# Fitting an antibody Fv to a helical face of a monooxygenase

This site mixes greasy and charged chemistry. Leucine, phenylalanine and proline lie among glutamate, aspartate and arginine on a mostly helical surface, so a binder has to cover nonpolar patches without stranding the charges beside them. The target is an antibiotic biosynthesis monooxygenase from Pseudomonadota, possibly one domain of it.

Target sequence: MIGRVWRGWAKPETADAYERLLTTETLPALHRIDGYKGSYFMRRTLETNEVEFVEITFWDSMETIVAFAGEDCTKAVVPLDTQAFLTRFDDRSAHFQATWCP

Starting Fv: VH: EVQLVQSGAEVKKPGASVKVSCKASGYTFGFGRFHWVRQAPGQGLEWIGGIFVVYNVTKYRQKFQGRVTMTADTSTSTVYMELSSLRSEDTAVYYCARIYFELDEDGDLEVKIVWGQGTLVTVSS VL: DVQVTQSPSSLSASVGDRVTITCRSSQSPGKYSSLLYFSWYLHKPGKAPQLLIYETSTRASGVPDRFSGSGSGTDFTLTISSLQPEDFATYYCMQSQGEKATFGQGTKVEIK

Predicted complex (target, then binder):
């Protein structure tokens, strides 16, 4: 199983709107993609008051990620509509071999 | 300034297929949810299906499953709906609609919908 | 698929009247419902539908405050507090769930 990690940052006043958009409209749609296994969407407030988001999606294999994200699969999938909610974000996602440890 | 422009009216015979286009302009074609809705003469609005373009994920109402295909072409900012095995009951005005999300003045999430002008599809022998 | 029953199918009213339209869904919107959730639309012949209310009670931009929505569970209501001449139209509710959507049958609001 592969974990795909991405980060984004928002101002405190827009962070809740971004989270709501992602958790309601965006991440649930991924369940329709073959090979997608779920995700965690995490946030914390930094000392600067900026809100950091970490998105981890789980996939069966790198092949399923390539089918989702394209041949340059480390390129982040960050639609323009969501970028307006963020001050900055990763332009690339990182991939990790993932092992479940209950 | 976001606009959806649909292809023109079509006349088809029973058993044929129709492919209606919906071109988006005035806004980037990115992370959009597009829906197709129809209204037959004297009837209410009927949702046909939708496509989430960036993920290429489609959903269709059960009665259209197997007869409808929705696709997108990001290079032309166009979504398509193809309906096959046409019947006289498929005579209707077909609308595309795009849902998108903005921030209001207070930084709260605002939902907006833009509709195409509609495309009349007539199925007659 | 979710089924949505809208009532009444038509009504006659005068300018200034209070109008109430109801929808009942076969199942409550789930945890993964869209931000539309339960929404209301106005539709006039020859024009595209217009979003009035989304997420049960939130007015869309530019919608007058005489329009209000309420509801919970499977029962939802649109209220027009004082009907205006431009409000004679057909109204639809819609439930959004799991990227699917279902319209009610519509309510035609006619001048008395």
């Amino acid at each position: 199983m592969i974990g795909r990690v991405w980060r984004g940052w928002a101002k405190p006043e827009t962070a809740d709107a971004y989270e709501r958009l992602l958790t309601t409209e965006t991440l649930p749609a991924l369940h329709r993609i073959d090979g997608y296994k779920g995700s965690y969407f995490m946030r914390r407030t930094l000392e600067t008051n900026e809100v950091e988001f970490v998105e981890i999606t789980f996939w069966d294999s790198m092949e399923t990620i390539v089918a989702f994200a394209g041949e340059d699969c480390t390129k982040a999938v960050v639609p323009l509509d969501t970028q307006a909610f963020l001050t900055r974000f990763d332009d690339r996602s990182a991939h990790f071999q993932a092992t479940w440890c209950p | 300034e976001v606009q959806l422009v649909q292809s023109g009216a079509e006349v088809k015979k029973p058993g044929a297929s129709v492919k209606v286009s919906c071109k988006a302009s005035g806004y980037t074609f990115g992370f959009g949810r597009f829906h197709w809705v129809r209204q037959a003469p004297g009837q209410g609005l009927e949702w046909i299906g939708g496509i989430f373009v960036v993920y290429n994920v489609t959903k269709y109402r059960q009665k259209f499953q197997g007869r409808v295909t929705m696709t997108a072409d990001t290079s032309t900012s166009t979504v398509y709906m193809e309906l096959s095995s046409l019947r006289s009951e498929d005579t209707a005005v077909y609308y595309c609609a795009r849902i998108y999300f903005e921030l209001d003045e207070d930084g709260d999430l605002e939902v907006k919908i833009v509709w195409g002008q509609g495309t009349l599809v007539t199925v007659s022998s | 698929d979710v089924q949505v029953t809208q009532s009444p199918s038509s009504l006659s009213a005068s300018v200034g009247d209070r109008v109430t339209i109801t929808c009942r869904s076969s199942q409550s919107p789930g945890k993964y419902s869209s931000l539309l959730y339960f929404s209301w639309y106005l539709h006039k012949p020859g024009k595209a539908p217009q979003l009035l209310i989304y997420e049960t009670s939130t007015r869309a931009s530019g919608v007058p405050d005489r329009f209000s929505g309420s509801g919970s569970g499977t029962d939802f209501t649109l209220t027009i507090s004082s009907l205006q001449p431009e409000d004679f139209a057909t109204y639809y509710c819609m439930q959004s769930q799991g990227e699917k959507a279902t319209f009610g049958q519509g309510t035609k609001v006619e001048i008395k």

Every structure and binding verdict here comes from computation, and none from experiment. Numbering runs sequentially along each chain rather than by an antibody scheme. Binder residues are marked heavy or light, and each candidate is built on the current lead, initially the starting Fv.

## The heavy loops around target E25 and D81

The first candidate is heavy G30->I/R33->P, in CDR-H1. Heavy G30 only grazes target P79, while heavy R33 makes a salt bridge to target E25 and a hydrogen bond to its backbone. The pair scores far below the current lead, and no reliable binding pose emerges. Proline removes the charge and restricts the backbone, which could explain this, but isoleucine may also strain a loop shaped around glycine.

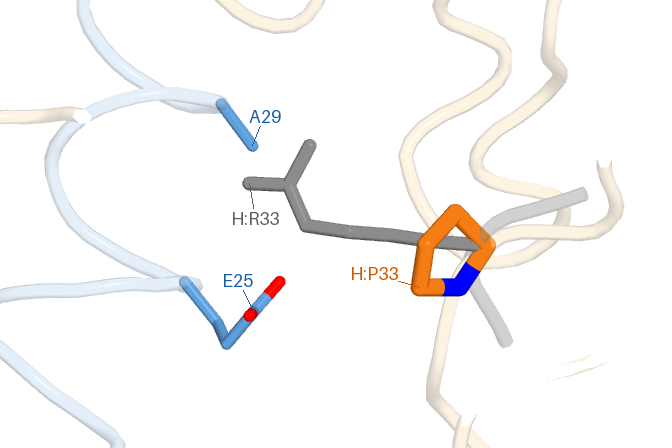
Heavy R33->P near target E25 and A29, with the old side chain gray, the new one orange and target residues blue. Dashes in these pictures mark polar contacts in a single prediction; the text counts only contacts that most of the models share.

Heavy Y27->F/F101->Y removes one hydroxyl and adds another. Heavy Y27 lies against target D81 and hydrogen-bonds to it, and heavy F101, in CDR-H3, rests on target L21 and E25. Binding is predicted to weaken greatly, leaving the complex poorly defined. The lost hydrogen bond could be responsible, as could a hydroxyl pushed into a snug contact.

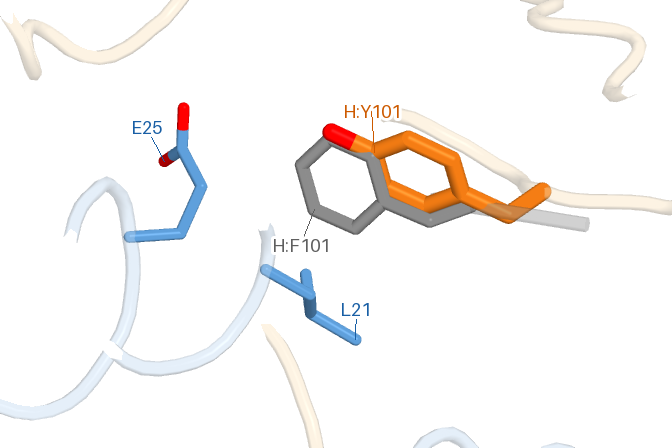
Heavy F101->Y, laid onto the earlier design's pose, beside target L21 and E25.

In heavy F31->M/Y100->R, the original phenylalanine nestles among target T26, P79, D81 and T82, and the tyrosine just brushes target D81. This candidate scores far below the lead and cannot be placed with confidence. A flexible methionine may fill the ring's space poorly, though the new charge in CDR-H3 is also a suspect.

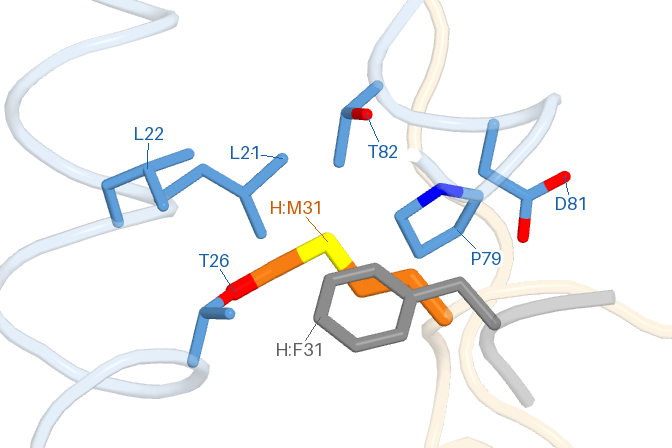
Heavy F31->M among target L21, L22, T26, P79, D81 and T82.

Heavy V57->F/F101->N enlarges a CDR-H2 valine that touches target R32 and I33, and replaces the ring over target L21 and E25. It is predicted to bind much more weakly. With no trustworthy pose to inspect, both crowding in CDR-H2 and lost nonpolar cover over target L21 remain plausible causes.

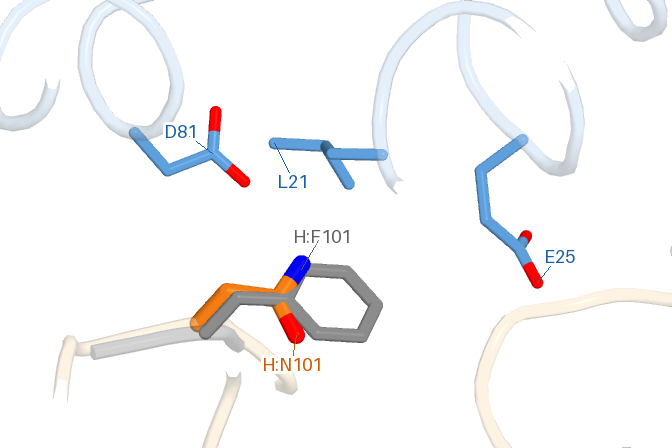
Heavy F101->N beside target L21, E25 and D81.

## The target A29 patch and the light loops

Heavy F52->H changes a CDR-H2 ring that sits on target A29. It scores about level with the lead and is not carried forward. Histidine keeps the contact, although heavy R33 loses its hydrogen bond to the target E25 backbone. A more polar ring seems adequate here.

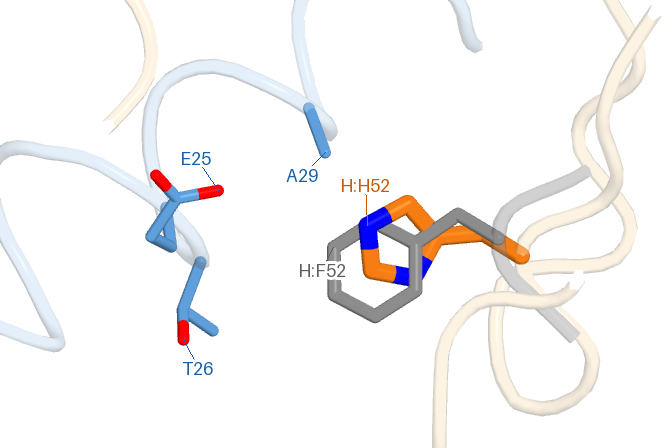
Heavy F52->H near target E25, T26 and A29.

Light F38->R alters a CDR-L1 residue with no lasting target contact. The mutation is predicted to strengthen binding and gives the new lead. The arginine does not engage the target either. Instead, heavy R33 trades its salt bridge with target E25 for one with D81 and gains a hydrogen bond to target T26, while light E99 gains one to the target A29 backbone. The benefit looks indirect, perhaps through how the loops settle together.

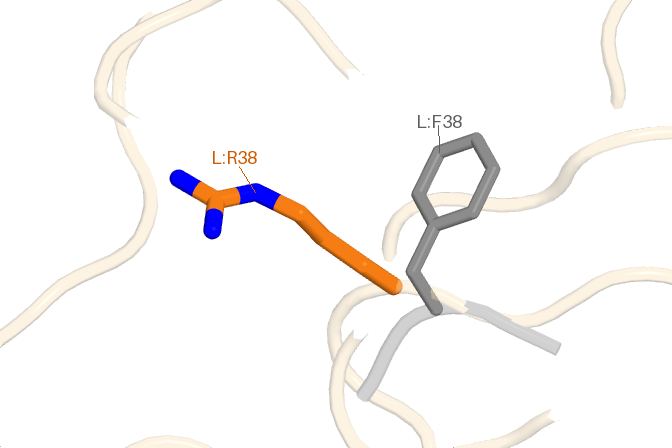
Light F38->R, with no target residue close enough to draw.

Next comes heavy F52->Q/light E99->Y. The phenylalanine now touches target T26 and A29, and the CDR-L3 glutamate contacts target A29 and bonds to its backbone. The candidate scores below the lead. Tyrosine packs against target P28 and A29 and bonds to both backbones, but glutamine only skims target E25 and A29. Losing the flat ring that histidine preserved may outweigh the new contacts, although neither mutation is tested alone.

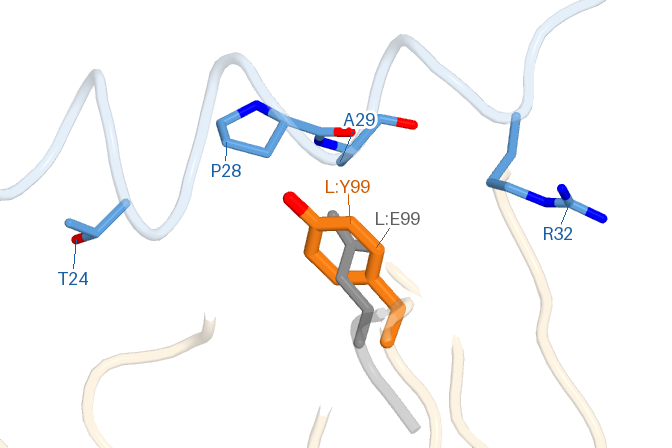
Light E99->Y with target T24, P28, A29 and R32.

## CDR-H3, the light loops and the surface around target F85

Heavy L103->N replaces a CDR-H3 leucine lying on target T14 and F85. On its own, this is predicted to weaken binding sharply, and no dependable pose remains. Asparagine is similar in size but polar, so the patch probably needs a hydrophobic partner.

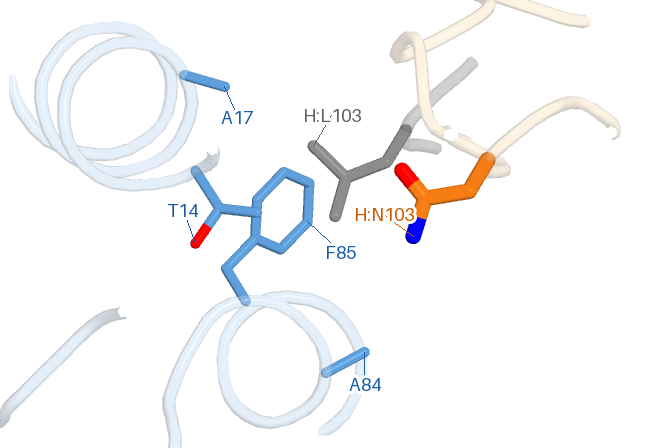
Heavy L103->N, laid onto the earlier design's pose, near target T14, A17, A84 and F85.

Heavy T28->M/L103->F changes the same leucine, along with a CDR-H1 threonine touching target L80. It scores far below the lead, with no convincing bound arrangement. The leucine's shape may matter as well as its greasiness, but the methionine could share the blame.

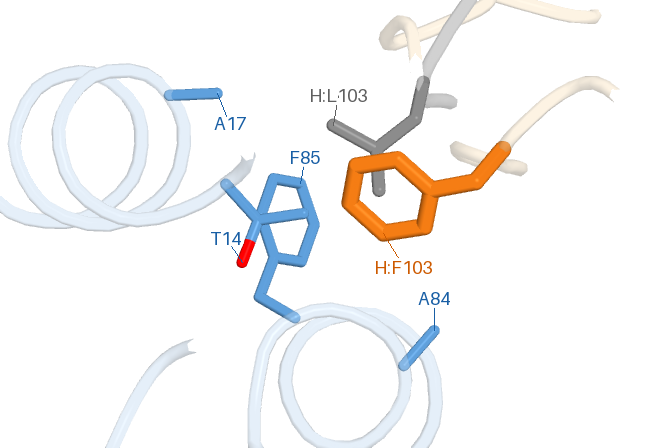
Heavy L103->F near target T14, A17, A84 and F85.

Light A101->G removes a methyl group from a CDR-L3 position that makes no sustained target contact. Predicted binding is essentially unchanged, and the lead keeps alanine. Glycine also stays off the target, which fits a minor role for this side chain.

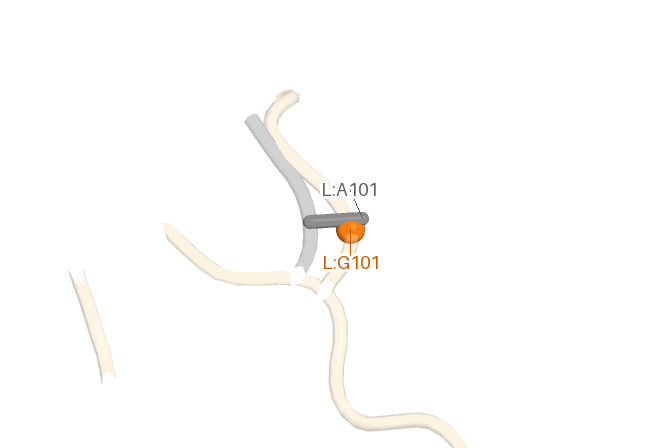
Light A101->G, with no target residue near enough to show.

Heavy G107->A/L109->T falls within CDR-H3. The glycine lightly touches target E13, T14 and A17, and the leucine covers target A17, R20, L21 and F85. The pair is predicted to bind more weakly. Alanine gains packing against target E13, but threonine hardly reaches target A17 and F85. The shorter, more polar threonine is the likelier cause, since it leaves nonpolar surface uncovered.

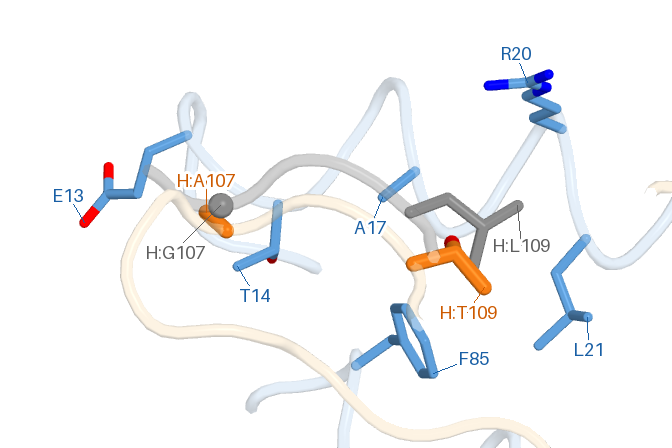
Heavy G107->A/L109->T with target E13, T14, A17, R20, L21 and F85.

Heavy G107->F/light S33->K changes that glycine together with a CDR-L1 serine that grazes target T24. It scores above the lead, and both mutations carry forward. The new ring lies against target E13 and T14, whereas the lysine remains marginal at target T24, and light L35 loses its packing with target E25. Added contact from phenylalanine is a reasonable explanation, but a longer-range charge effect from lysine cannot be excluded.

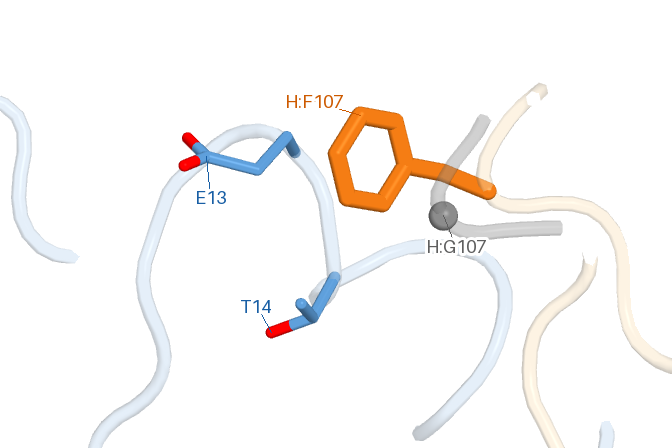
Heavy G107->F beside target E13 and T14.

## Along the helix from target R20 to R32

Heavy E102->T/light E55->Q neutralizes two acids. Heavy E102 just brushes target F85, while light E55, in CDR-L2, forms a salt bridge with target R20. The change is predicted to weaken binding greatly. Threonine stays peripheral, and glutamine keeps only a hydrogen bond to the arginine. Heavy R33 also swings from target D81 and T26 back to E25, and heavy F52 leaves target T26. The lost charge pair at target R20 is the most direct explanation, though it is not isolated.

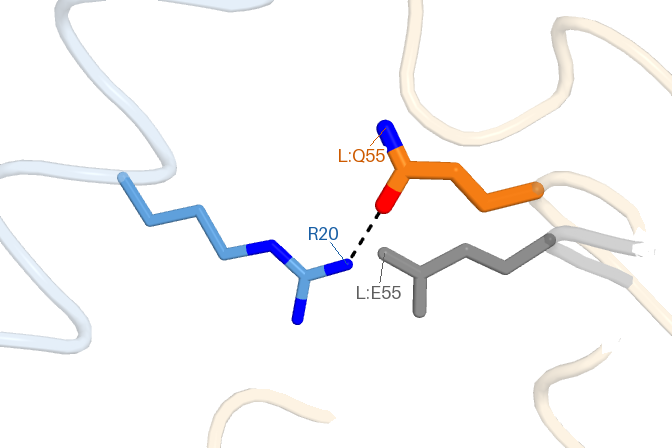
Light E55->Q beside target R20.

Heavy F29->S/heavy I99->V/light G98->N changes positions in CDR-H1, CDR-H3 and CDR-L3, none in steady contact with the target. This candidate is predicted to bind more tightly and becomes the lead. Light N98 now rests against target R32, both mutated heavy residues remain off the target, and heavy T28 loses contact with target L80. The asparagine may help by extending the interface, but the heavy mutations could contribute by adjusting their loops.

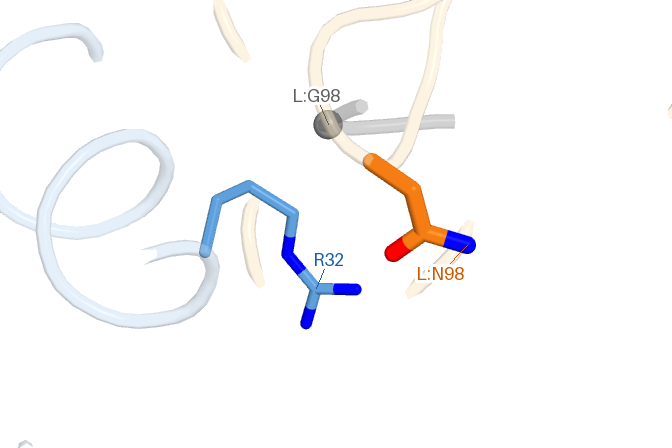
Light G98->N near target R32, with the old binder laid onto the new pose.

Heavy F101->H/light K33->N replaces the ring on target L21 and E25 and the lysine skimming target T24. It scores below the lead. Both replacements keep the same neighbours, so the contacts do not explain the drop. A more polar ring against leucine, or the lost positive charge, might.

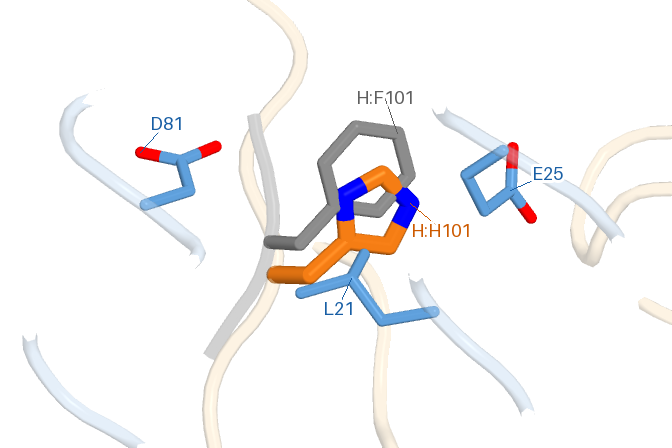
Heavy F101->H beside target L21, E25 and D81.

## What this surface asks of a binder

The best design combines heavy F29->S/I99->V/G107->F with light S33->K/F38->R/G98->N. It scores far above the start, and its interface is confidently predicted.

Final Fv: VH: EVQLVQSGAEVKKPGASVKVSCKASGYTSGFGRFHWVRQAPGQGLEWIGGIFVVYNVTKYRQKFQGRVTMTADTSTSTVYMELSSLRSEDTAVYYCARVYFELDEDFDLEVKIVWGQGTLVTVSS VL: DVQVTQSPSSLSASVGDRVTITCRSSQSPGKYKSLLYRSWYLHKPGKAPQLLIYETSTRASGVPDRFSGSGSGTDFTLTISSLQPEDFATYYCMQSQNEKATFGQGTKVEIK

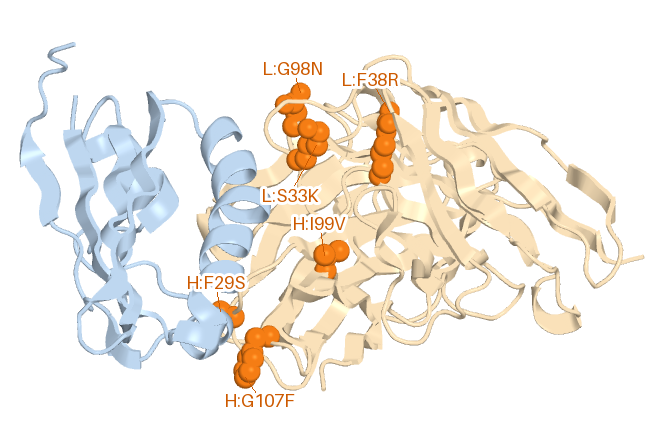
The whole final complex, with the target pale blue, the binder pale orange and side chains that differ from the start as orange spheres.

The predictions favor a hydrophobic centre: heavy F31 against target L21, E25, P79 and T82, heavy F101 on target L21 and E25, and heavy L103 and L109 around target F85. Only heavy L103 is tested alone, but every candidate that alters one of these residues scores below its lead. Heavy Y55 and V57 extend the coverage over target T26, L30, R32 and I33, and heavy position 52 accepts either phenylalanine or histidine over target A29.

Around that centre, the predictions favor complementary charges: light E55 for target R20, heavy R98 for target D81, and heavy R33 for a nearby acid. Heavy R33 pairs with target E25 again in the final model, so its switch to D81 does not appear essential.

Gains come with light R38, away from direct contact, and with combinations that put larger residues in place of the edge glycines at heavy 107 and light 98. On these predictions, the changes to avoid are making the central side chains smaller or more polar, assuming an aromatic ring can replace a well-fitted leucine, and removing the charge from a salt bridge.